How can a binder grip a surface where greasy side chains, positive charges and exposed backbone lie side by side? This site on a bacterial TNase-like domain-containing protein poses that problem, with helices that mix hydrophobic residues and lysines next to a loop whose peptide groups can form hydrogen bonds. The binder is a nanobody of 113 residues. All structures and outcomes here are computed predictions, not measurements.

Target sequence: MLLELLLVISVIDGDTVKVLDKNNKQITVRLASIDAPERKQPFGTKSKRMLANLIGNKRVDLDCPKKDRYQRQICTITLNGVDINLKMVAKGGAWVYRQYYSGVNYIAVENFAKKNKIGLWHTSEYAAVPPWKWRKNKKNR

Starting nanobody: EVQLVESGGGVVQPGGSLRLSCVASRIEGFFFYWAWYRQTPGNQRDWLATITFFGTRGYADSVKGRFTVSRDNAKNTVYLQMNSLRPEDTALYYCRDGFFDYWGQGTLVTVSS

The two are predicted to dock like this:
């Protein structure tokens, strides 16, 4: 798949953005391998703001080997040689999503963020419930 | 906290070479991304090169083939080897932590014709 620099026009949450393609059509991009706090989950607004500060209104490189069942592009985003998905993990803005990630590098970076209490790892309140569990808990009140 | 210190800048003739160093103090072992930038007066800092802890390297088109980034993890040091230098490479060169966005103070490179 030939990927070019595409403009990030909005940041929806800490793992979802919209970009413009060459035809000025909007594409919804889900950041691969990570799961950010939901919008109403603790740290959710901070996670969104973090991603917006990193890539909002910038042209980024996308590597998008898959689409999900909702037709979102599942991508690794790179800016100036830096994996932004991984940067979100390093800054404590998202969990590694183990269901979809089987490598070692993201885990090592997540462990670094946990050890150093970075971002969402700063307090136990933010870290208590990962997003996949938060989504289930709000249904089971 | 991280402190980044660049060195190796100086004056060189066109076509010459320089090797810049950036030493990190006070961090154990996890500089996942290191980057080099440069800045000319009145302009924003331009990205040049990135090296990851895992060995992957990236370069801006303007320096590809002339500049090489490398790292020595035992010394917490990253290098920028600059070959075939041109007058337009004259700039203040900065080292940057790619994840936590710390900057060094810069080292000046002058390529005089």
């Amino acid at each position: 798949m030939l990927l070019e620099l595409l403009l990030v026009i909005s940041v929806i949450d800490g793992d979802t953005v919209k970009v413009l393609d060459k035809n000025n059509k909007q594409i919804t991009v889900r950041l691969a391998s990570i799961d950010a706090p939901e919008r109403k989950q603790p740290f959710g607004t901070k996670s969104k703001r973090m991603l917006a500060n990193l890539i909002g209104n910038k042209r980024v490189d996308l590597d998008c080997p898959k689409k999900d069942r909702y037709q979102r592009q599942i991508c690794t985003i790179t800016l100036n040689g830096v994996d932004i998905n991984l940067k979100m993990v390093a800054k404590g803005g998202a969990w590694v999503y183990r269901q979809y990630y089987s490598g070692v590098n993201y885990i090592a970076v997540e462990n670094f963020a946990k050890k150093n209490k970075i971002g969402l790892w700063h307090t136990s309140e933010y870290a208590a419930v990962p997003p996949w569990k938060w989504r289930k808990n709000k249904k089971n009140r | 906290e991280v402190q980044l210190v660049e060195s190796g800048g100086g004056v060189v003739q066109p076509g010459g070479s320089l090797r810049l160093s950036c030493v990190a103090s006070r961090i154990e072992g996890f500089f996942f991304y290191w980057a080099w930038y440069r800045q000319t007066p009145g302009n924003q800092r331009d990205w040049l090169a990135t090296i990851t802890f895992f060995g992957t390297r990236g370069y801006a088109d303007s320096v590809k083939g002339r500049f090489t980034v490398s790292r020595d993890n035992a010394k917490n040091t990253v290098y920028l080897q600059m070959n075939s230098l041109r007058p337009e490479d004259t700039a203040l060169y900065y080292c940057r932590d790619g994840f936590f966005d710390y900057w060094g103070q810069g080292t000046l490179v002058t390529v005089s014709s």

Numbering runs sequentially along each chain, without an antibody numbering scheme. At the start, the nanobody's Tyr33, Trp47 and Thr50 meet the target loop from Asp83 back to Asn80. Its Phe30, Phe32, Phe54, Phe99 and Phe100 rest mainly against the helices, while its Gly98 and Asp101 engage target Lys87. Each trial mutates the parent, meaning the best design so far.

## Trial 1: Position 100

Q: Is arginine in place of Phe100, in CDR3, predicted to improve on the parent?

A: No, it is a step backward. Phe100 lies against target Ala90, Lys91, Phe112 and Ile118, whereas arginine finds no lasting partner. A positive side chain probably suits this largely hydrophobic, lysine-edged patch poorly. The parent stays.

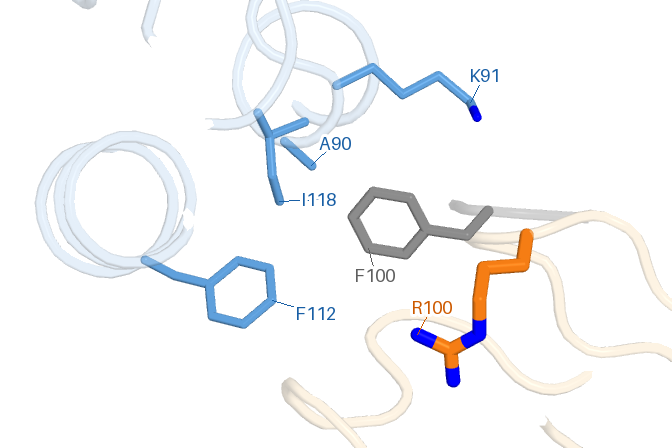
Arginine (orange) in place of Phe100 (gray), with target Ala90, Lys91, Phe112 and Ile118 in blue. These views use one predicted model apiece and draw its polar contacts as dashes; a bond that most other predictions lack is treated as absent in the text.

## Trial 2: Position 58

Q: Would alanine in place of Gly58, in CDR2, be a step backward?

A: No, it is a predicted step forward. Glycine has no stable contact, and alanine just grazes target Gly81, which the binder's Trp47 stops touching. The binder's Phe99 also reaches target Val109. These small shifts do not clearly explain the gain, though alanine may stiffen the backbone. Ala58 is carried forward.

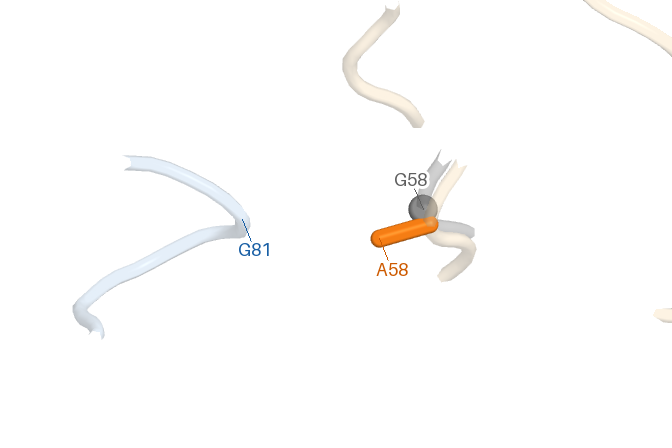
Alanine in place of Gly58, with target Gly81.

## Trial 3: Position 99

Q: What is the expected outcome of leucine in place of Phe99, in CDR3?

A: Binding is likely improved. Leucine keeps the contacts with target Leu86, Lys87 and Ala90 but gives up Val82 and Val109. Among other shifts, the binder's Glu28 meets target Phe112, and its Phe32 trades that residue for target Asn105. A smaller hydrophobic side chain may let the surfaces settle together more comfortably. Leu99 is carried forward.

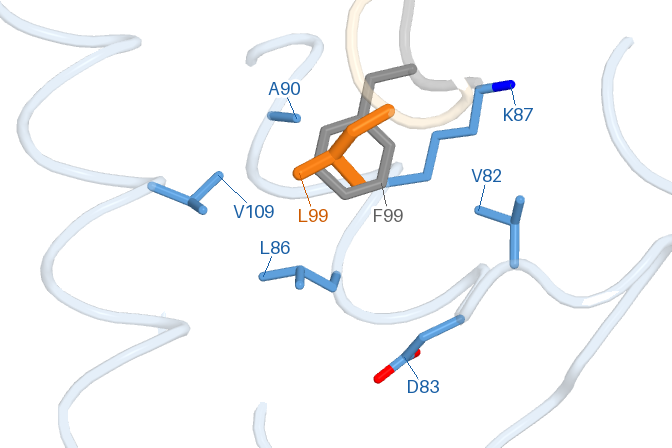
Leucine in place of Phe99, with target Val82, Leu86, Lys87, Ala90 and Val109.

## Trial 4: Position 98

Q: Does glutamate in place of Gly98, in CDR3, make this a weaker binder?

A: No, predicted binding is about unchanged. Glutamate keeps the backbone hydrogen bond to target Lys87, adds a salt bridge to it and touches target Val82. The cost of stripping water from the charges may offset their attraction. The parent keeps Gly98.

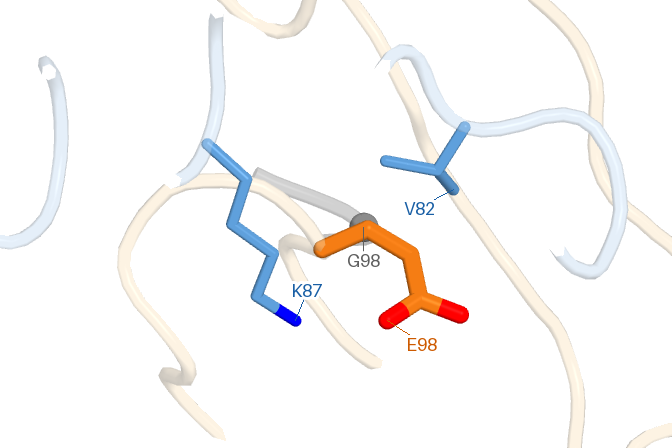
Glutamate in place of Gly98, with target Val82 and Lys87.

## Trial 5: Positions 30, 33 and 101

Q: Do tyrosine in place of Phe30, valine in place of Tyr33 and threonine in place of Asp101 together raise binding?

A: They don't; they lower predicted binding sharply. In the parent's CDR1, Phe30 touches target Ala108 and Phe112, and Tyr33 covers target Gly81 to Asp83. In CDR3, Asp101 pairs with target Lys87 and Lys91. The variant cannot be placed reliably on the target, and no single mutation can be blamed. All three are dropped.

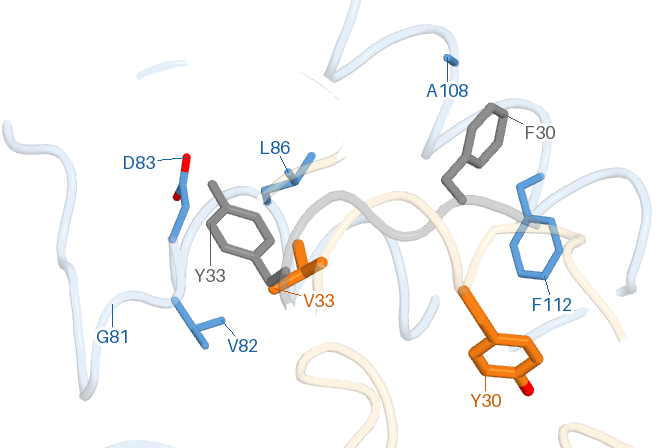
Valine in place of Tyr33 and tyrosine in place of Phe30, with target Gly81, Val82, Asp83, Ala108 and Phe112.

## Trial 6: Position 50

Q: Is the variant with serine in place of Thr50, in CDR2, a stronger binder than the parent?

A: No, it is modelled as equivalent. Threonine hydrogen-bonds to the backbone of target Asn80, and serine bonds to that of Gly81 instead. The binder's Trp47 loses its own bond to target Asn80. Either small hydroxyl-bearing residue seems able to serve this loop. Thr50 stays.

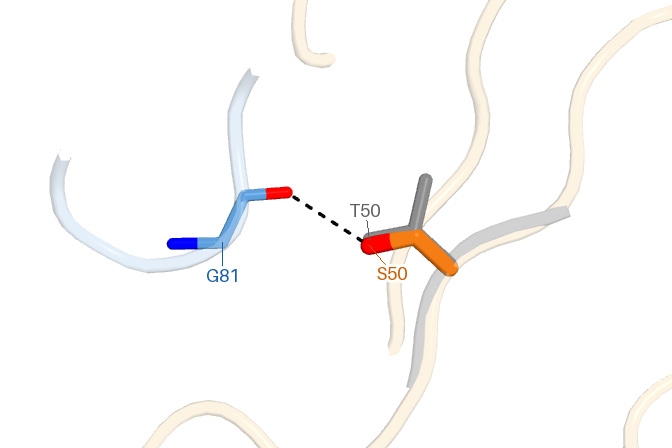
Serine in place of Thr50, with target Gly81 and the old binder laid onto the new pose.

## Trial 7: Positions 29, 30 and 33

Q: Are lysine in place of Gly29, methionine in place of Phe30 and phenylalanine in place of Tyr33 predicted to improve on the parent?

A: No, these CDR1 mutations are a step backward. Lys29 leans on target Phe112, which glycine only brushes, but Met30 loses that ring and keeps only target Ala108. Phe33 exchanges target Gly81 for Leu86. The missing ring at 30 or hydroxyl at 33 could matter, but neither is isolated. The parent stays.

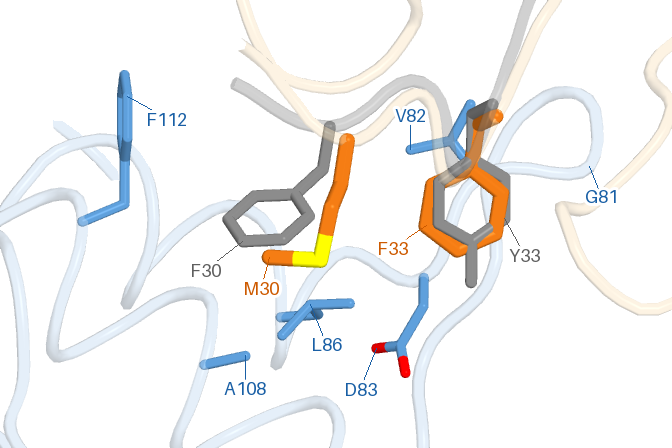
Phenylalanine in place of Tyr33 and methionine in place of Phe30, with target Gly81, Leu86, Ala108 and Phe112.

## Trial 8: Position 50

Q: Would leucine in place of Thr50 be a step backward?

A: Yes, predicted binding worsens greatly. Leucine still touches target Gly81, but its side chain cannot hydrogen-bond to the loop, and the binder's Trp47 loses its hold on target Asn80. Since serine is tolerated even without the Trp47 hydrogen bond, the likelier causes are added bulk and the missing hydroxyl. Thr50 stays.

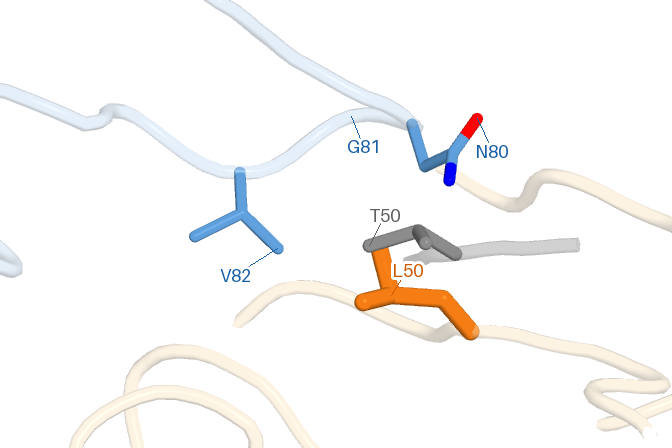
Leucine in place of Thr50, with target Asn80, Gly81 and Val82.

## Trial 9: Position 32

Q: What is the expected outcome of tyrosine in place of Phe32, in CDR1?

A: Binding is likely comparable to the parent's. The ring still rests on target Asn105 and Val109, and its new hydroxyl bonds to that asparagine. Such a bond may merely replace one to water, bringing little net gain. The mutation is not kept.

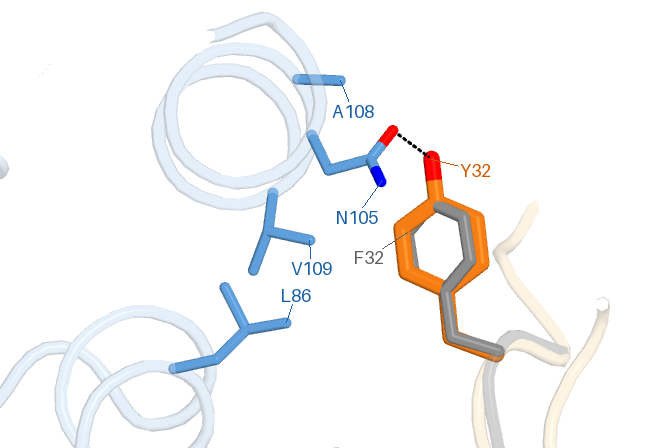
Tyrosine in place of Phe32, with target Leu86, Asn105, Ala108 and Val109.

## Trial 10: Position 101

Q: Does arginine in place of Asp101 make this a weaker binder?

A: Yes, far weaker in the prediction. Aspartate forms salt bridges with target Lys87 and Lys91, while the arginine variant has no dependable bound arrangement. Reversing the charge probably turns attraction into repulsion. Asp101 stays.

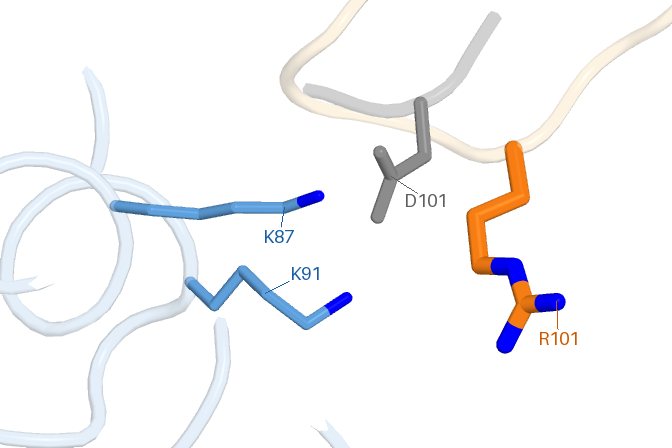
Arginine in place of Asp101, with target Lys87 and Lys91.

## Trial 11: Positions 28, 99 and 100

Q: Do tyrosine in place of Glu28, glutamate in place of Leu99 and leucine in place of Phe100 raise binding?

A: They don't; computed binding falls steeply. The parent's Glu28 touches target Phe112 and pairs with target Lys115, while its Leu99 and Phe100 cover target Leu86, Lys87, Ala90 and Phe112. The variant's placement is too uncertain to read contacts from. A lost salt bridge, a charge on a greasy surface and a missing ring could each contribute. None of the mutations is kept.

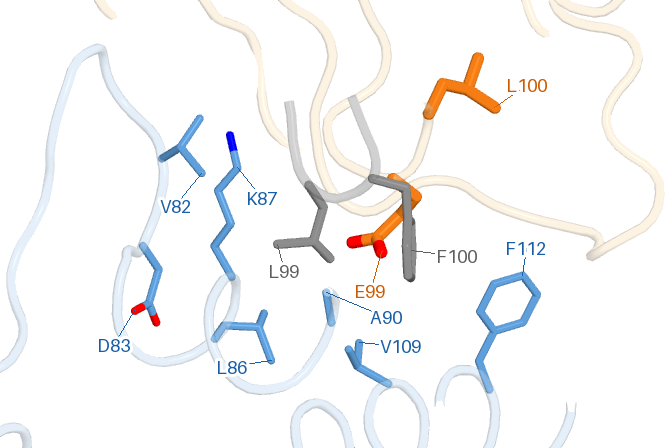
Glutamate in place of Leu99 and leucine in place of Phe100, laid onto the earlier design's pose, with target Leu86, Lys87, Ala90 and Phe112.

## Trial 12: Position 33

Q: Is the variant with methionine in place of Tyr33 a stronger binder than the parent?

A: No, it is predicted to be weaker. Methionine keeps target Val82 and Asp83 but loses Gly81. A flat, rigid tyrosine probably covers this stretch of loop better than a flexible chain does. Tyr33 stays.

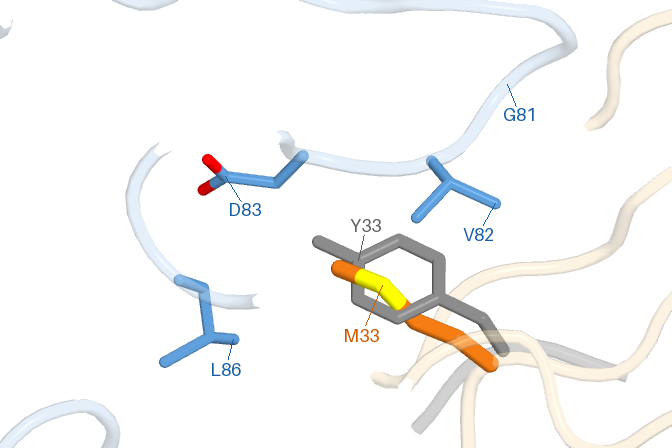
Methionine in place of Tyr33, with target Gly81, Val82, Asp83 and Leu86.

## Trial 13: Positions 29, 32 and 98

Q: Are isoleucine in place of Gly29, leucine in place of Phe32 and glutamate in place of Gly98 predicted to improve on the parent?

A: Yes, they are an improvement. Where glycine only skims target Phe112, Ile29 sits against both that ring and target Val109. Leu32 keeps target Asn105 and releases Val109, which the binder's Phe100 now reaches. Glu98 again forms a salt bridge with target Lys87. Because Glu98 alone makes little difference, the CDR1 changes probably contribute, though the mutations may depend on one another. All three are carried forward.

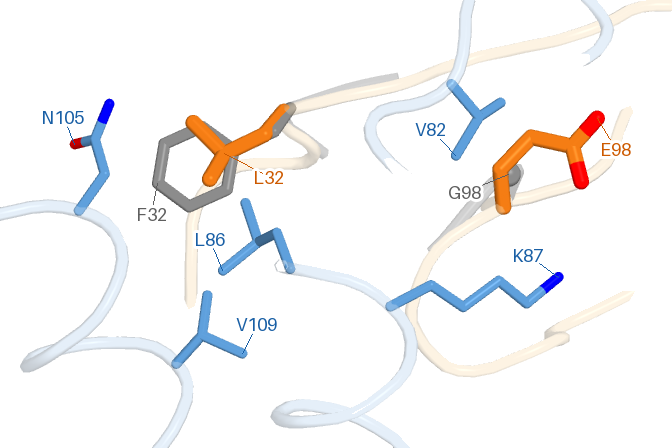
Leucine in place of Phe32 and glutamate in place of Gly98, with target Val82, Lys87, Asn105 and Val109.

## Trial 14: Position 57

Q: Would threonine in place of Arg57, in CDR2, be a step backward?

A: No, the prediction is more like standing still. Neither side chain makes lasting contact with the target, which probably explains the indifference. The parent keeps Arg57.

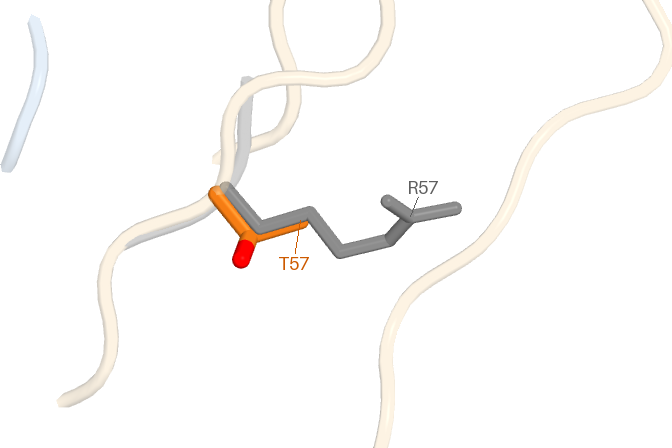
Threonine in place of Arg57, with no target residue near enough to be drawn.

## Trial 15: Positions 32, 100 and 102

Q: What is the expected outcome of isoleucine in place of Leu32, serine in place of Phe100 and valine in place of Tyr102?

A: Binding is likely impaired. Ile32 leaves target Asn105 and only grazes Val109, and in CDR3 Val102 loses tyrosine's faint touch on target Phe112. Ser100 gives up target Ala90, Val109, Phe112 and Ile118. That uncovered patch is a plausible cause, as in trial 1, although it is not isolated here. The parent stays.

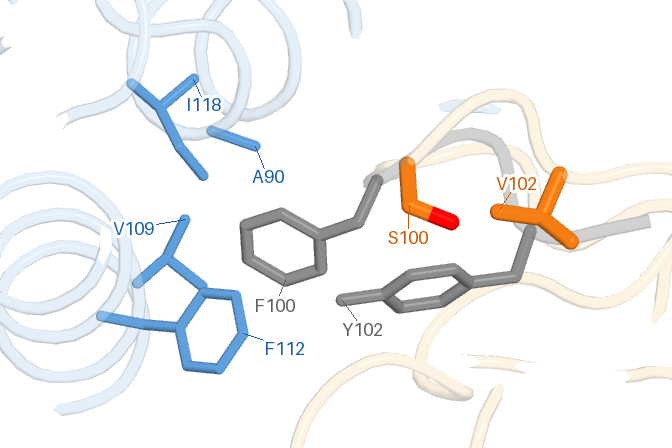
Serine in place of Phe100 and valine in place of Tyr102, with target Ala90, Val109, Phe112 and Ile118.

## Trial 16: Positions 32, 33 and 50

Q: Do asparagine in place of Leu32, leucine in place of Tyr33 and aspartate in place of Thr50 make this a weaker binder?

A: Yes, modelled binding is much weaker. Asn32 loses target Asn105, Leu33 holds only target Val82, and Asp50 scarcely reaches target Asn80, without threonine's hydrogen bond. The binder's Glu98 also loses its salt bridge with target Lys87. Together the mutations appear to loosen the grip on the target loop, and they are dropped.

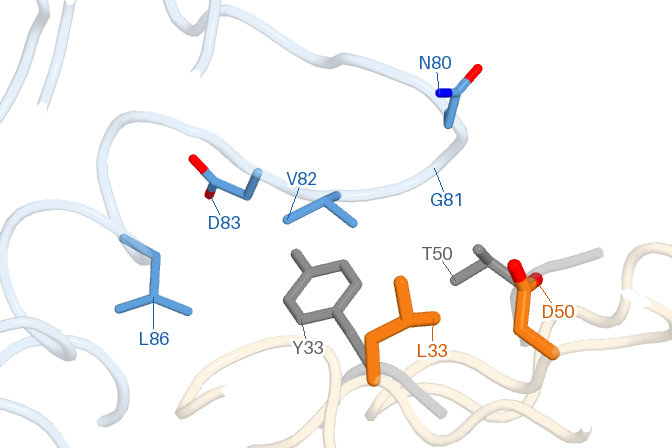
Leucine in place of Tyr33 and aspartate in place of Thr50, with target Asn80, Gly81, Val82 and Asp83.

## Trial 17: Positions 96, 99 and 101

Q: Do glutamine in place of Arg96, phenylalanine in place of Leu99 and glutamate in place of Asp101, all in CDR3, raise binding?

A: They don't; they greatly lower predicted binding. The local contacts do not explain it: Gln96 removes a positive charge near target Lys87, Phe99 adds target Val82 and Ala90, and Glu101 still pairs with target Lys87 and Lys91. However, the binder's Ile29, Leu32 and Tyr33 lose target Phe112, Asn105 and Gly81, respectively. Larger side chains at 99 and 101 may push CDR1 out of position. The parent stays.

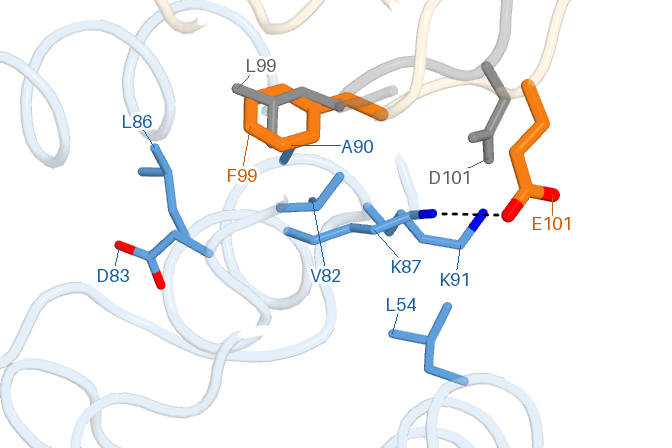
Phenylalanine in place of Leu99 and glutamate in place of Asp101, with target Val82, Leu86, Lys87, Ala90 and Lys91.

## The resulting design

The best design overall comes from trial 13 and carries Ile29, Leu32, Ala58, Glu98 and Leu99. It is predicted to bind far better than the starting nanobody, and its interface is modelled with confidence.

Final sequence: EVQLVESGGGVVQPGGSLRLSCVASRIEIFFLYWAWYRQTPGNQRDWLATITFFGTRAYADSVKGRFTVSRDNAKNTVYLQMNSLRPEDTALYYCRDELFDYWGQGTLVTVSS

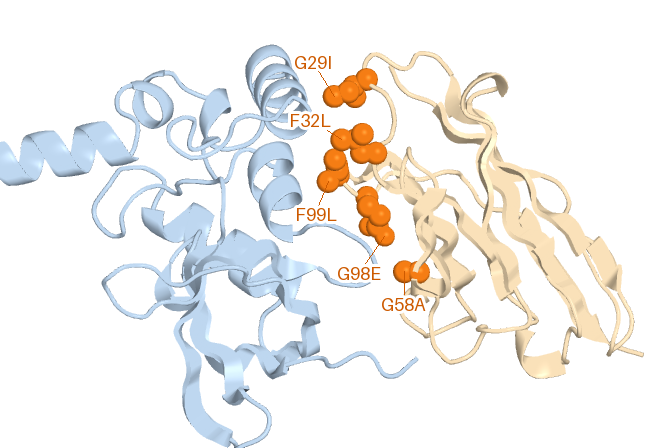
The whole final complex, with the target pale blue, the binder pale orange and the side chains that differ from the start as orange spheres.

## What this target wants

On the helices, the predictions favor hydrophobic side chains of fitting size: phenylalanine at binder position 100 against target Ala90, Val109, Phe112 and Ile118, and leucine rather than phenylalanine at 99. Ile29 and Leu32 are favored as a set with Glu98. Beside target Lys87 and Lys91, the predictions favor aspartate at binder position 101.

Along the target loop from Asn80 to Asp83, they favor tyrosine at binder position 33, a small hydroxyl-bearing threonine or serine at 50, and alanine over glycine at 58.

They argue against arginine at 100 or 101, a bulky nonpolar residue such as leucine at 50, and methionine at 33. They also caution against adding contacts for their own sake, since an extra hydrogen bond or salt bridge alone leaves predicted binding about level, while a smaller residue at 99 improves it.